Fitting a minibinder to a Bacteroidaceae histidine phosphatase family protein

A tryptophan on one of this target's loops made a natural landmark: in the starting model, aromatic and aliphatic side chains of the binder gathered around its broad ring. The target was a histidine phosphatase family protein from Bacteroidaceae, possibly a single domain of it, and the binder was 76 residues long. Nothing was measured; all structures and effects on binding were computed.

Target sequence: MKELVGEESMYFYVSPFWRTRSTFENIALSFPRNQFEYSEEPRLREQEWGYLRTYAELQQLKKERRDYGIFYFRFPGGEAGTDVYDRINDLLGSLHRDFLREDYPQNCVLITHSLAIRLFVMRWFHLTVEEFEQMRSPKNGQLVILQLNDDTGDYELVTPLEKDGTAVRRSRPIRLL

Starting binder: MSVVEQIVAQIREHRSKGKGSDRPAVILITPINDPIDNFFYSDDEPTEEEQRAVEEMLRKLEERRRNGLPASPAYL

That tryptophan was the target's Trp49, met mainly by the binder's second helix. The binder also paired a strand with the target's sheet and laid its first and third helices against the surface. Each variant was built on the running best, initially the starting design, and compared with it. Below, mutated residues belong to the binder and the residues they touch belong to the target.

Gln51Arg changed a third-helix residue that rested on Tyr55. The mutation was predicted to be neutral and was not kept. Arginine leaned on the same ring, and its charge found no partner.

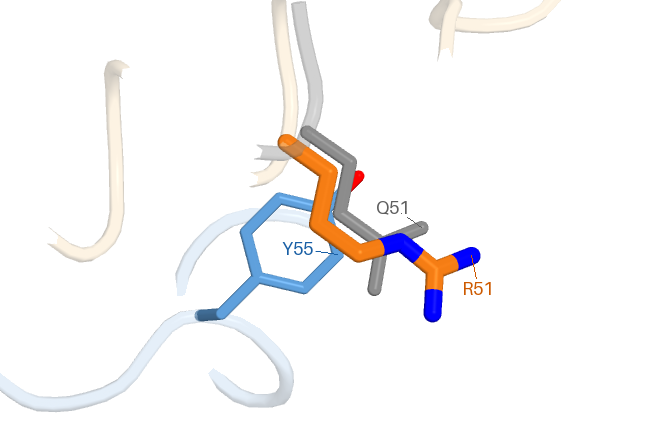
Gln51Arg beside the target's Tyr55, with the old side chain in gray, the new one in orange and target residues in blue. Only one of the repeated predictions is pictured each time, with dashes for its possible hydrogen bonds; the text counts only contacts that most of the models share.

Asp43Glu lengthened a loop residue that formed a salt bridge with Lys163. Computed binding held level, so aspartate stayed. Glutamate lost the bridge and only grazed Met135 and Arg136, while new hydrogen bonds from the binder's Thr30 and Pro31 may have compensated.

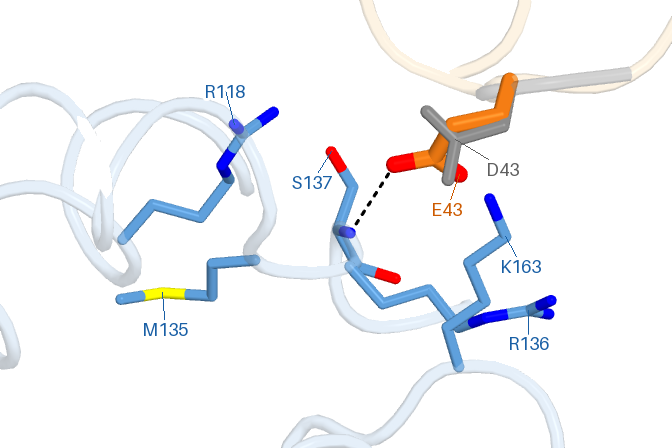
Asp43Glu with the target's Met135, Arg136 and Lys163.

Ile32Val trimmed a loop residue that lay against Thr23 and hydrogen-bonded to it through the backbone. It was predicted to be harmless but was not adopted. Valine hardly reached Thr23, suggesting that this contact contributed little.

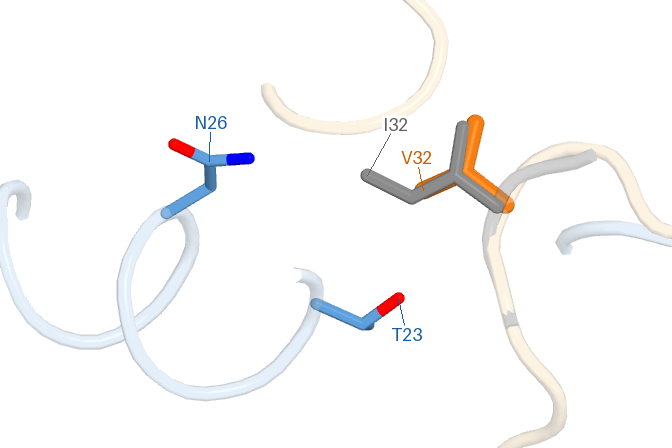
Ile32Val near the target's Thr23 and Asn26.

Just before the binder's strand, Arg23Lys replaced an arginine that touched Leu148 and Tyr155 and sat near the like charge of Arg175. Predicted affinity did not move, and the running best stood. Lysine kept the packing without the close approach to Arg175, so that repulsion was probably mild.

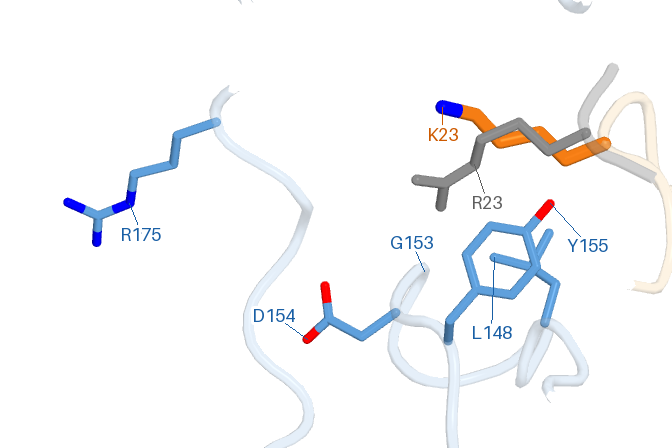
Arg23Lys with the target's Leu148, Tyr155 and Arg175.

Leu76Gln made the binder's C-terminal residue polar, where leucine had only brushed Trp18. The change was expected neither to help nor to hurt, and was dropped. Glutamine was just as loosely engaged, as might be expected at a chain end.

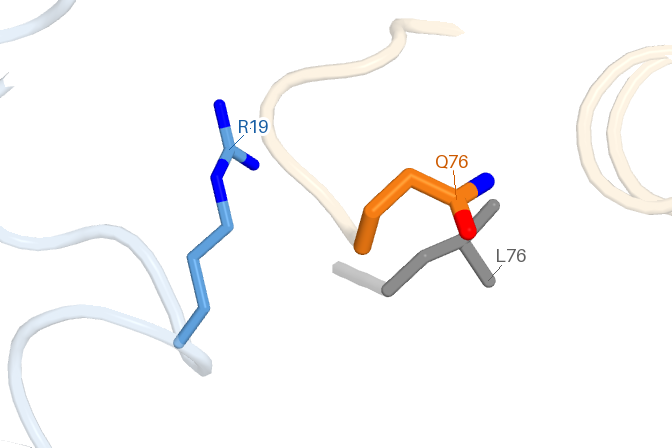
Leu76Gln near the target's Arg19.

Pro73Ile altered a loop residue that sat on Trp49. Computed binding stayed about the same, and proline remained. Isoleucine also reached Phe17 and Glu48, and its backbone bonded to Arg19. Losses elsewhere, including a hydrogen bond from the binder's Asp37 to the target's Ser114 backbone, may have cancelled the gains.

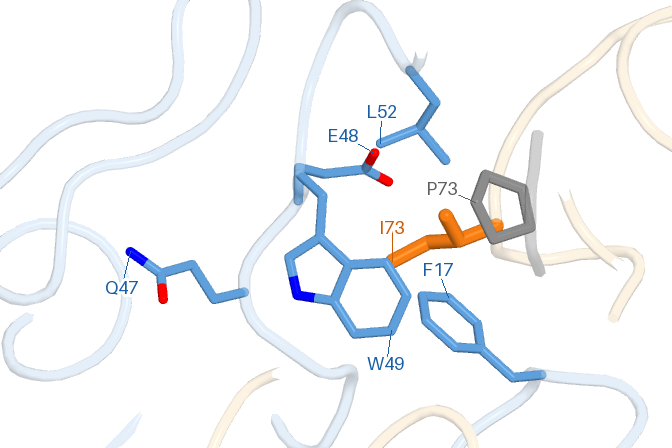
Pro73Ile with the target's Phe17, Glu48 and Trp49.

Arg23Pro removed the charge from the residue lying on Leu148 and Tyr155, near Arg175. This was predicted to be neutral and was set aside. Proline kept both packing partners, although the binder's first helix traded contacts with the target's Asn26 and Ile27 for others with His96 and His126. With arginine, lysine and proline faring alike, charge seemed unimportant here.

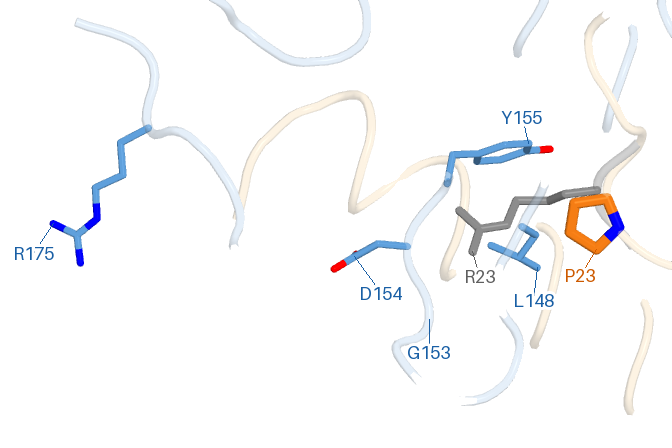
Arg23Pro with the target's Leu148, Tyr155 and Arg175.

In the second helix, Asn38Tyr enlarged a residue that scarcely met Asn140. Predicted affinity was essentially unchanged, so asparagine stayed. The ring settled against Pro138 and Lys139, but covering this stretch of loop apparently earned little.

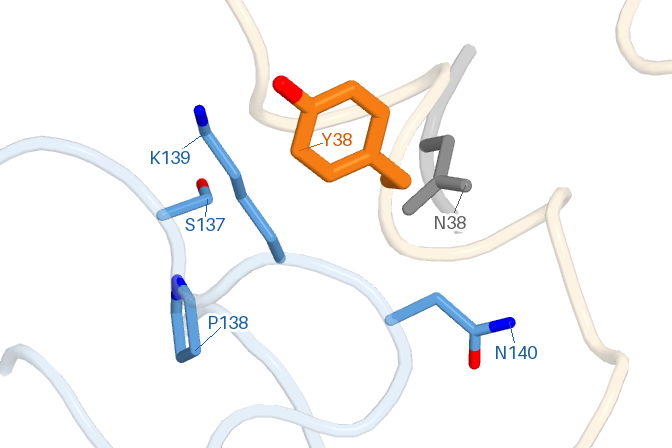
Asn38Tyr beside the target's Pro138, Lys139 and Asn140.

Val3Gln changed a first-helix residue with no consistent target contact. It was predicted to be harmless and went no further. Glutamine just skimmed Asn140, probably too lightly to matter.

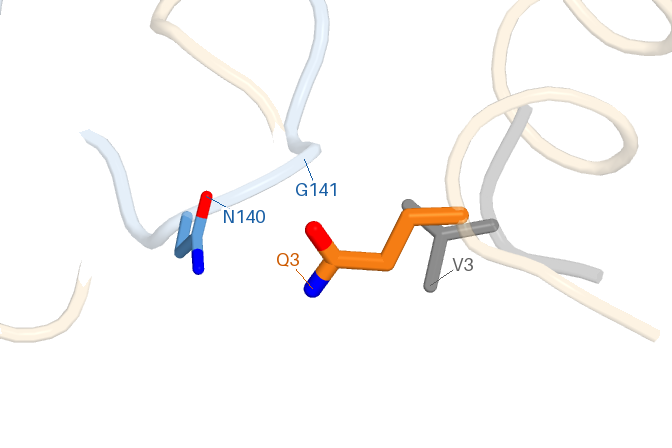
Val3Gln near the target's Asn140 and Gly141.

Asp43Tyr put an aromatic ring in place of the acid paired with Lys163. Computed binding went neither up nor down, and the running best was retained. Tyrosine lay against Ile70 and hydrogen-bonded to Arg118 and the backbone of Glu133. Since glutamate had also given up the salt bridge without cost, that pairing looked dispensable.

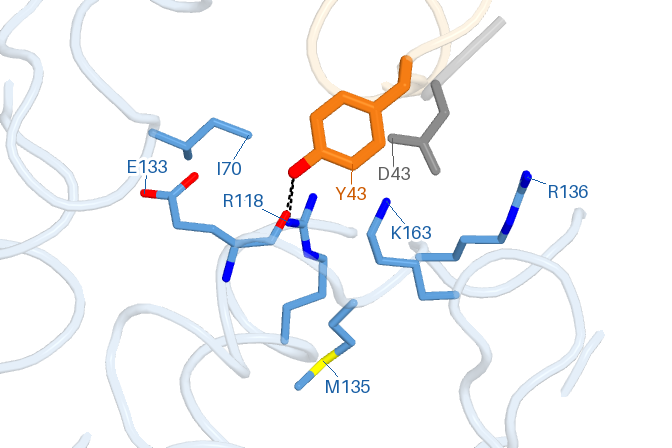
Asp43Tyr with the target's Ile70, Arg118, Glu133 and Lys163.

Tyr41Trp enlarged a well-surrounded second-helix residue. Tyrosine packed among Glu46, Trp49, Arg65 and Leu115, hydrogen-bonded to Gln47 and Trp49, and bonded to Ser137 through its backbone. The swap was predicted to be neutral and was not carried forward. Tryptophan lost touch with Trp49 but hydrogen-bonded to Glu46 and kept much of the packing, seemingly an even trade.

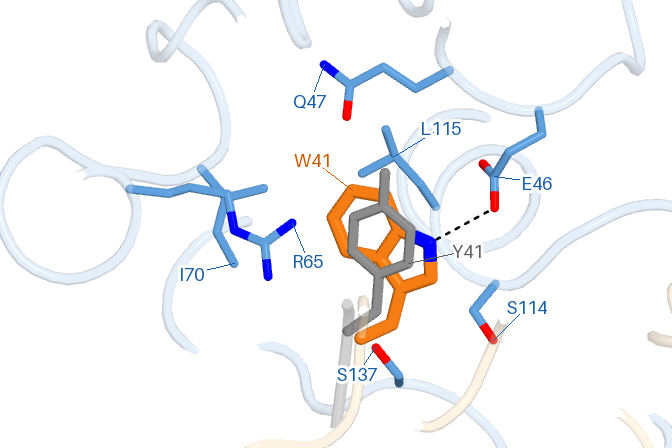
Tyr41Trp among the target's Glu46, Gln47, Arg65, Leu115 and Ser137.

Ile7Tyr changed a first-helix residue lying on Ile27 and Leu143. Predicted affinity held steady, and isoleucine stayed. Tyrosine kept both partners and added Gly141, so the smaller side chain may already have covered the useful nonpolar surface.

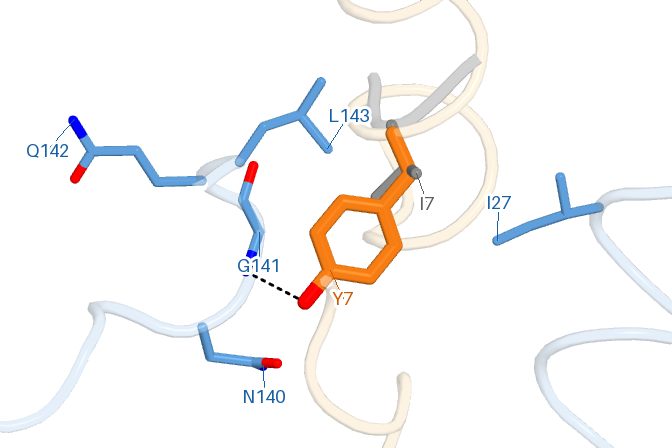
Ile7Tyr with the target's Ile27, Gly141 and Leu143.

Glu55Tyr replaced a third-helix glutamate that leaned on the target's Tyr55. No real effect on binding was predicted, and it was left behind. The new ring met only that same tyrosine, and pairing the aromatics evidently offered no advantage.

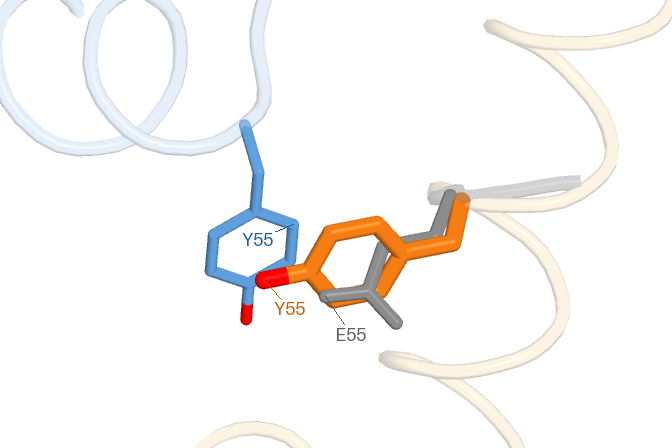
Glu55Tyr in the binder beside the target's Tyr55.

His14Phe, late in the first helix, replaced a histidine that touched Ile145 and made a backbone hydrogen bond to Gln147. Computed binding went up, and this variant became the running best. Phenylalanine packed against both of these strand residues, without the hydrogen bond. A nonpolar ring probably suited Ile145 better, since it is cheaper to strip of water than histidine. The binder's Ile36 and Asp37 also gained contacts around the target's Trp49, so the benefit may not have been purely local.

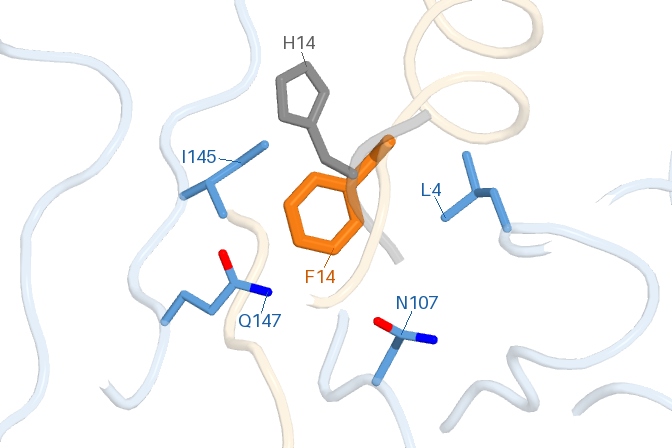
His14Phe with the target's Ile145 and Gln147.

On that new background, Asp22Glu extended a loop residue with no stable partner. It was predicted to be neutral and was not kept. Glutamate came only fleetingly near Leu148 and Asp150, neither of which complements a negative charge.

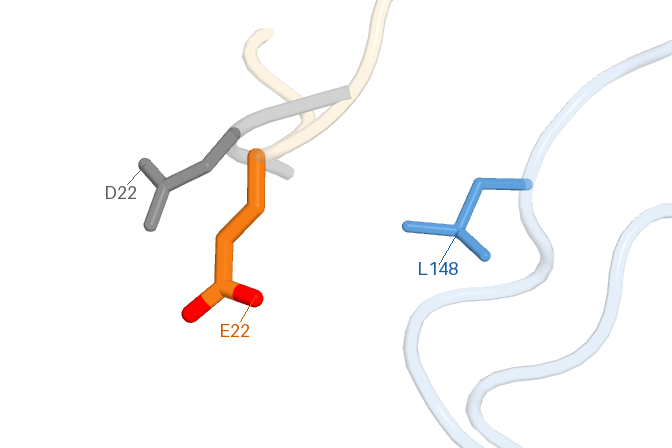
Asp22Glu near the target's Leu148.

Arg15Phe changed the neighbor of the binder's Phe14. In the starting design this arginine had formed a salt bridge with Glu8 and touched Met10, Phe31, Gln35 and Asn107, but in the running best it had no lasting contact. Predicted affinity rose, making this the new running best, with both phenylalanines carried forward. The ring packed on Glu8, Met10 and Asn107. A compact hydrophobic group likely sat more steadily by the methionine than a flexible, charged one had.

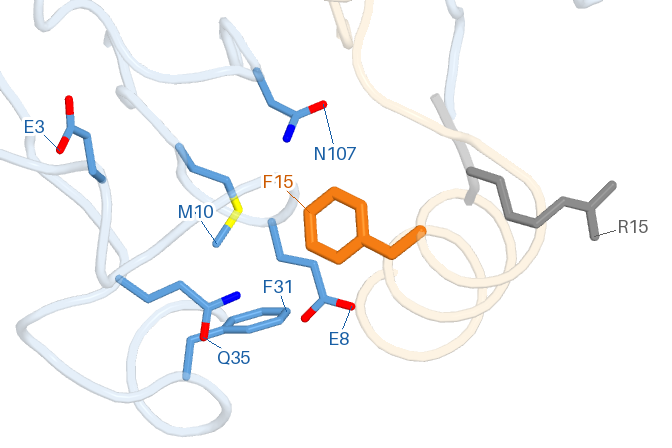
Arg15Phe with the target's Glu8, Met10 and Asn107.

Leu58Ile reshaped a third-helix residue that spanned the target's Leu52, Arg53, Thr54, Tyr55 and Leu58. The mutation was predicted to be harmless, though it was not adopted. Isoleucine, which branches closer to the backbone, retained only the target's Thr54 and Leu58. Small gains elsewhere may have made up for the narrower fit.

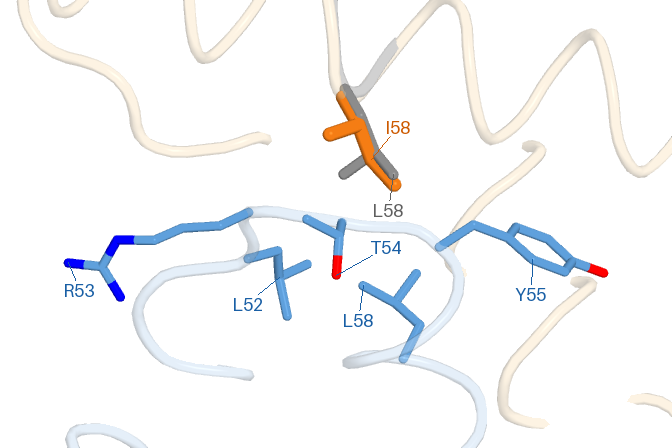
Leu58Ile in the binder with the target's Leu52, Thr54, Tyr55 and Leu58.

Tyr41Glu put an acid in place of the ring that sat among Glu46, Trp49, Arg65, Ser114 and Leu115 and hydrogen-bonded to Gln47 and Trp49. Computed binding was little changed, so tyrosine remained. Glutamate gave up most of the packing but formed salt bridges with Arg65 and Arg118 and a side-chain hydrogen bond to Ser137. Together with the tryptophan result, this suggested a pocket that accepts either aromatic packing or charge pairing.

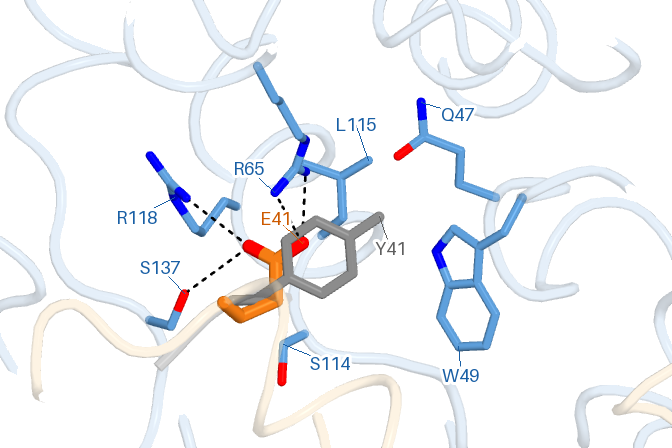
Tyr41Glu with the target's Trp49, Arg65, Arg118 and Ser137.

The best design overall was His14Phe + Arg15Phe, predicted to bind better than the start and with a confidently modelled interface.

Final binder: MSVVEQIVAQIREFFSKGKGSDRPAVILITPINDPIDNFFYSDDEPTEEEQRAVEEMLRKLEERRRNGLPASPAYL

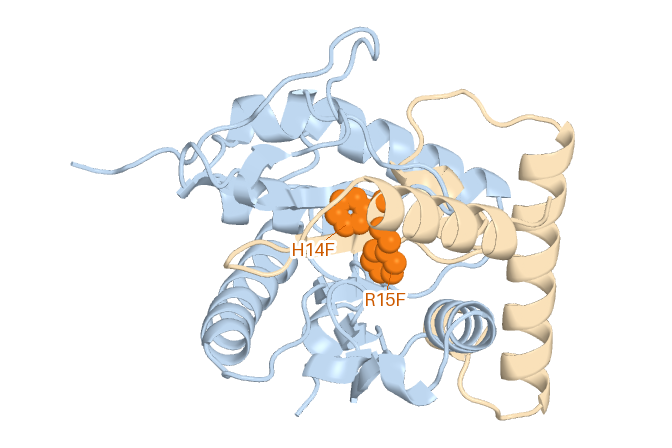
The final complex, with the target in pale blue, the binder in pale orange and the changed side chains as orange spheres.

The predictions favor a binder whose strand, residues 25 to 29, pairs with the target's backbone along Gln106 to Thr112 and at Val144 and Leu146. Its side chains were hydrophobic, with Val26 and Leu28 facing the target's Phe99, Ile117, Phe120 and Trp124. In the binder's second helix, Ile36, Phe40 and Tyr41 surrounded the target's Trp49, while Leu58 in the third helix anchored on the target's Leu52 to Leu58 stretch. The strand, Ile36 and Phe40 were never mutated, so their importance is inferred from the models alone.

The clearest predicted preference was for phenylalanine at binder positions 14 and 15, over the target's Ile145 and Met10, extending the nonpolar face of Val4, Ile7, Val8 and Ile11. Position 41 accepted a large aromatic or a glutamate able to reach the target's arginines, and positions 23 and 43 tolerated quite different side chains.

No variant was predicted to be deleterious, so the cautions concern wasted effort. The predictions argue against keeping histidine and arginine at binder positions 14 and 15, and against adding rings indiscriminately, since tyrosine at 7, 38, 43 or 55 brought no computed gain. They also give little reason to adjust loosely engaged positions such as 3, 22 and 76, or to protect the salt bridge to the target's Lys163.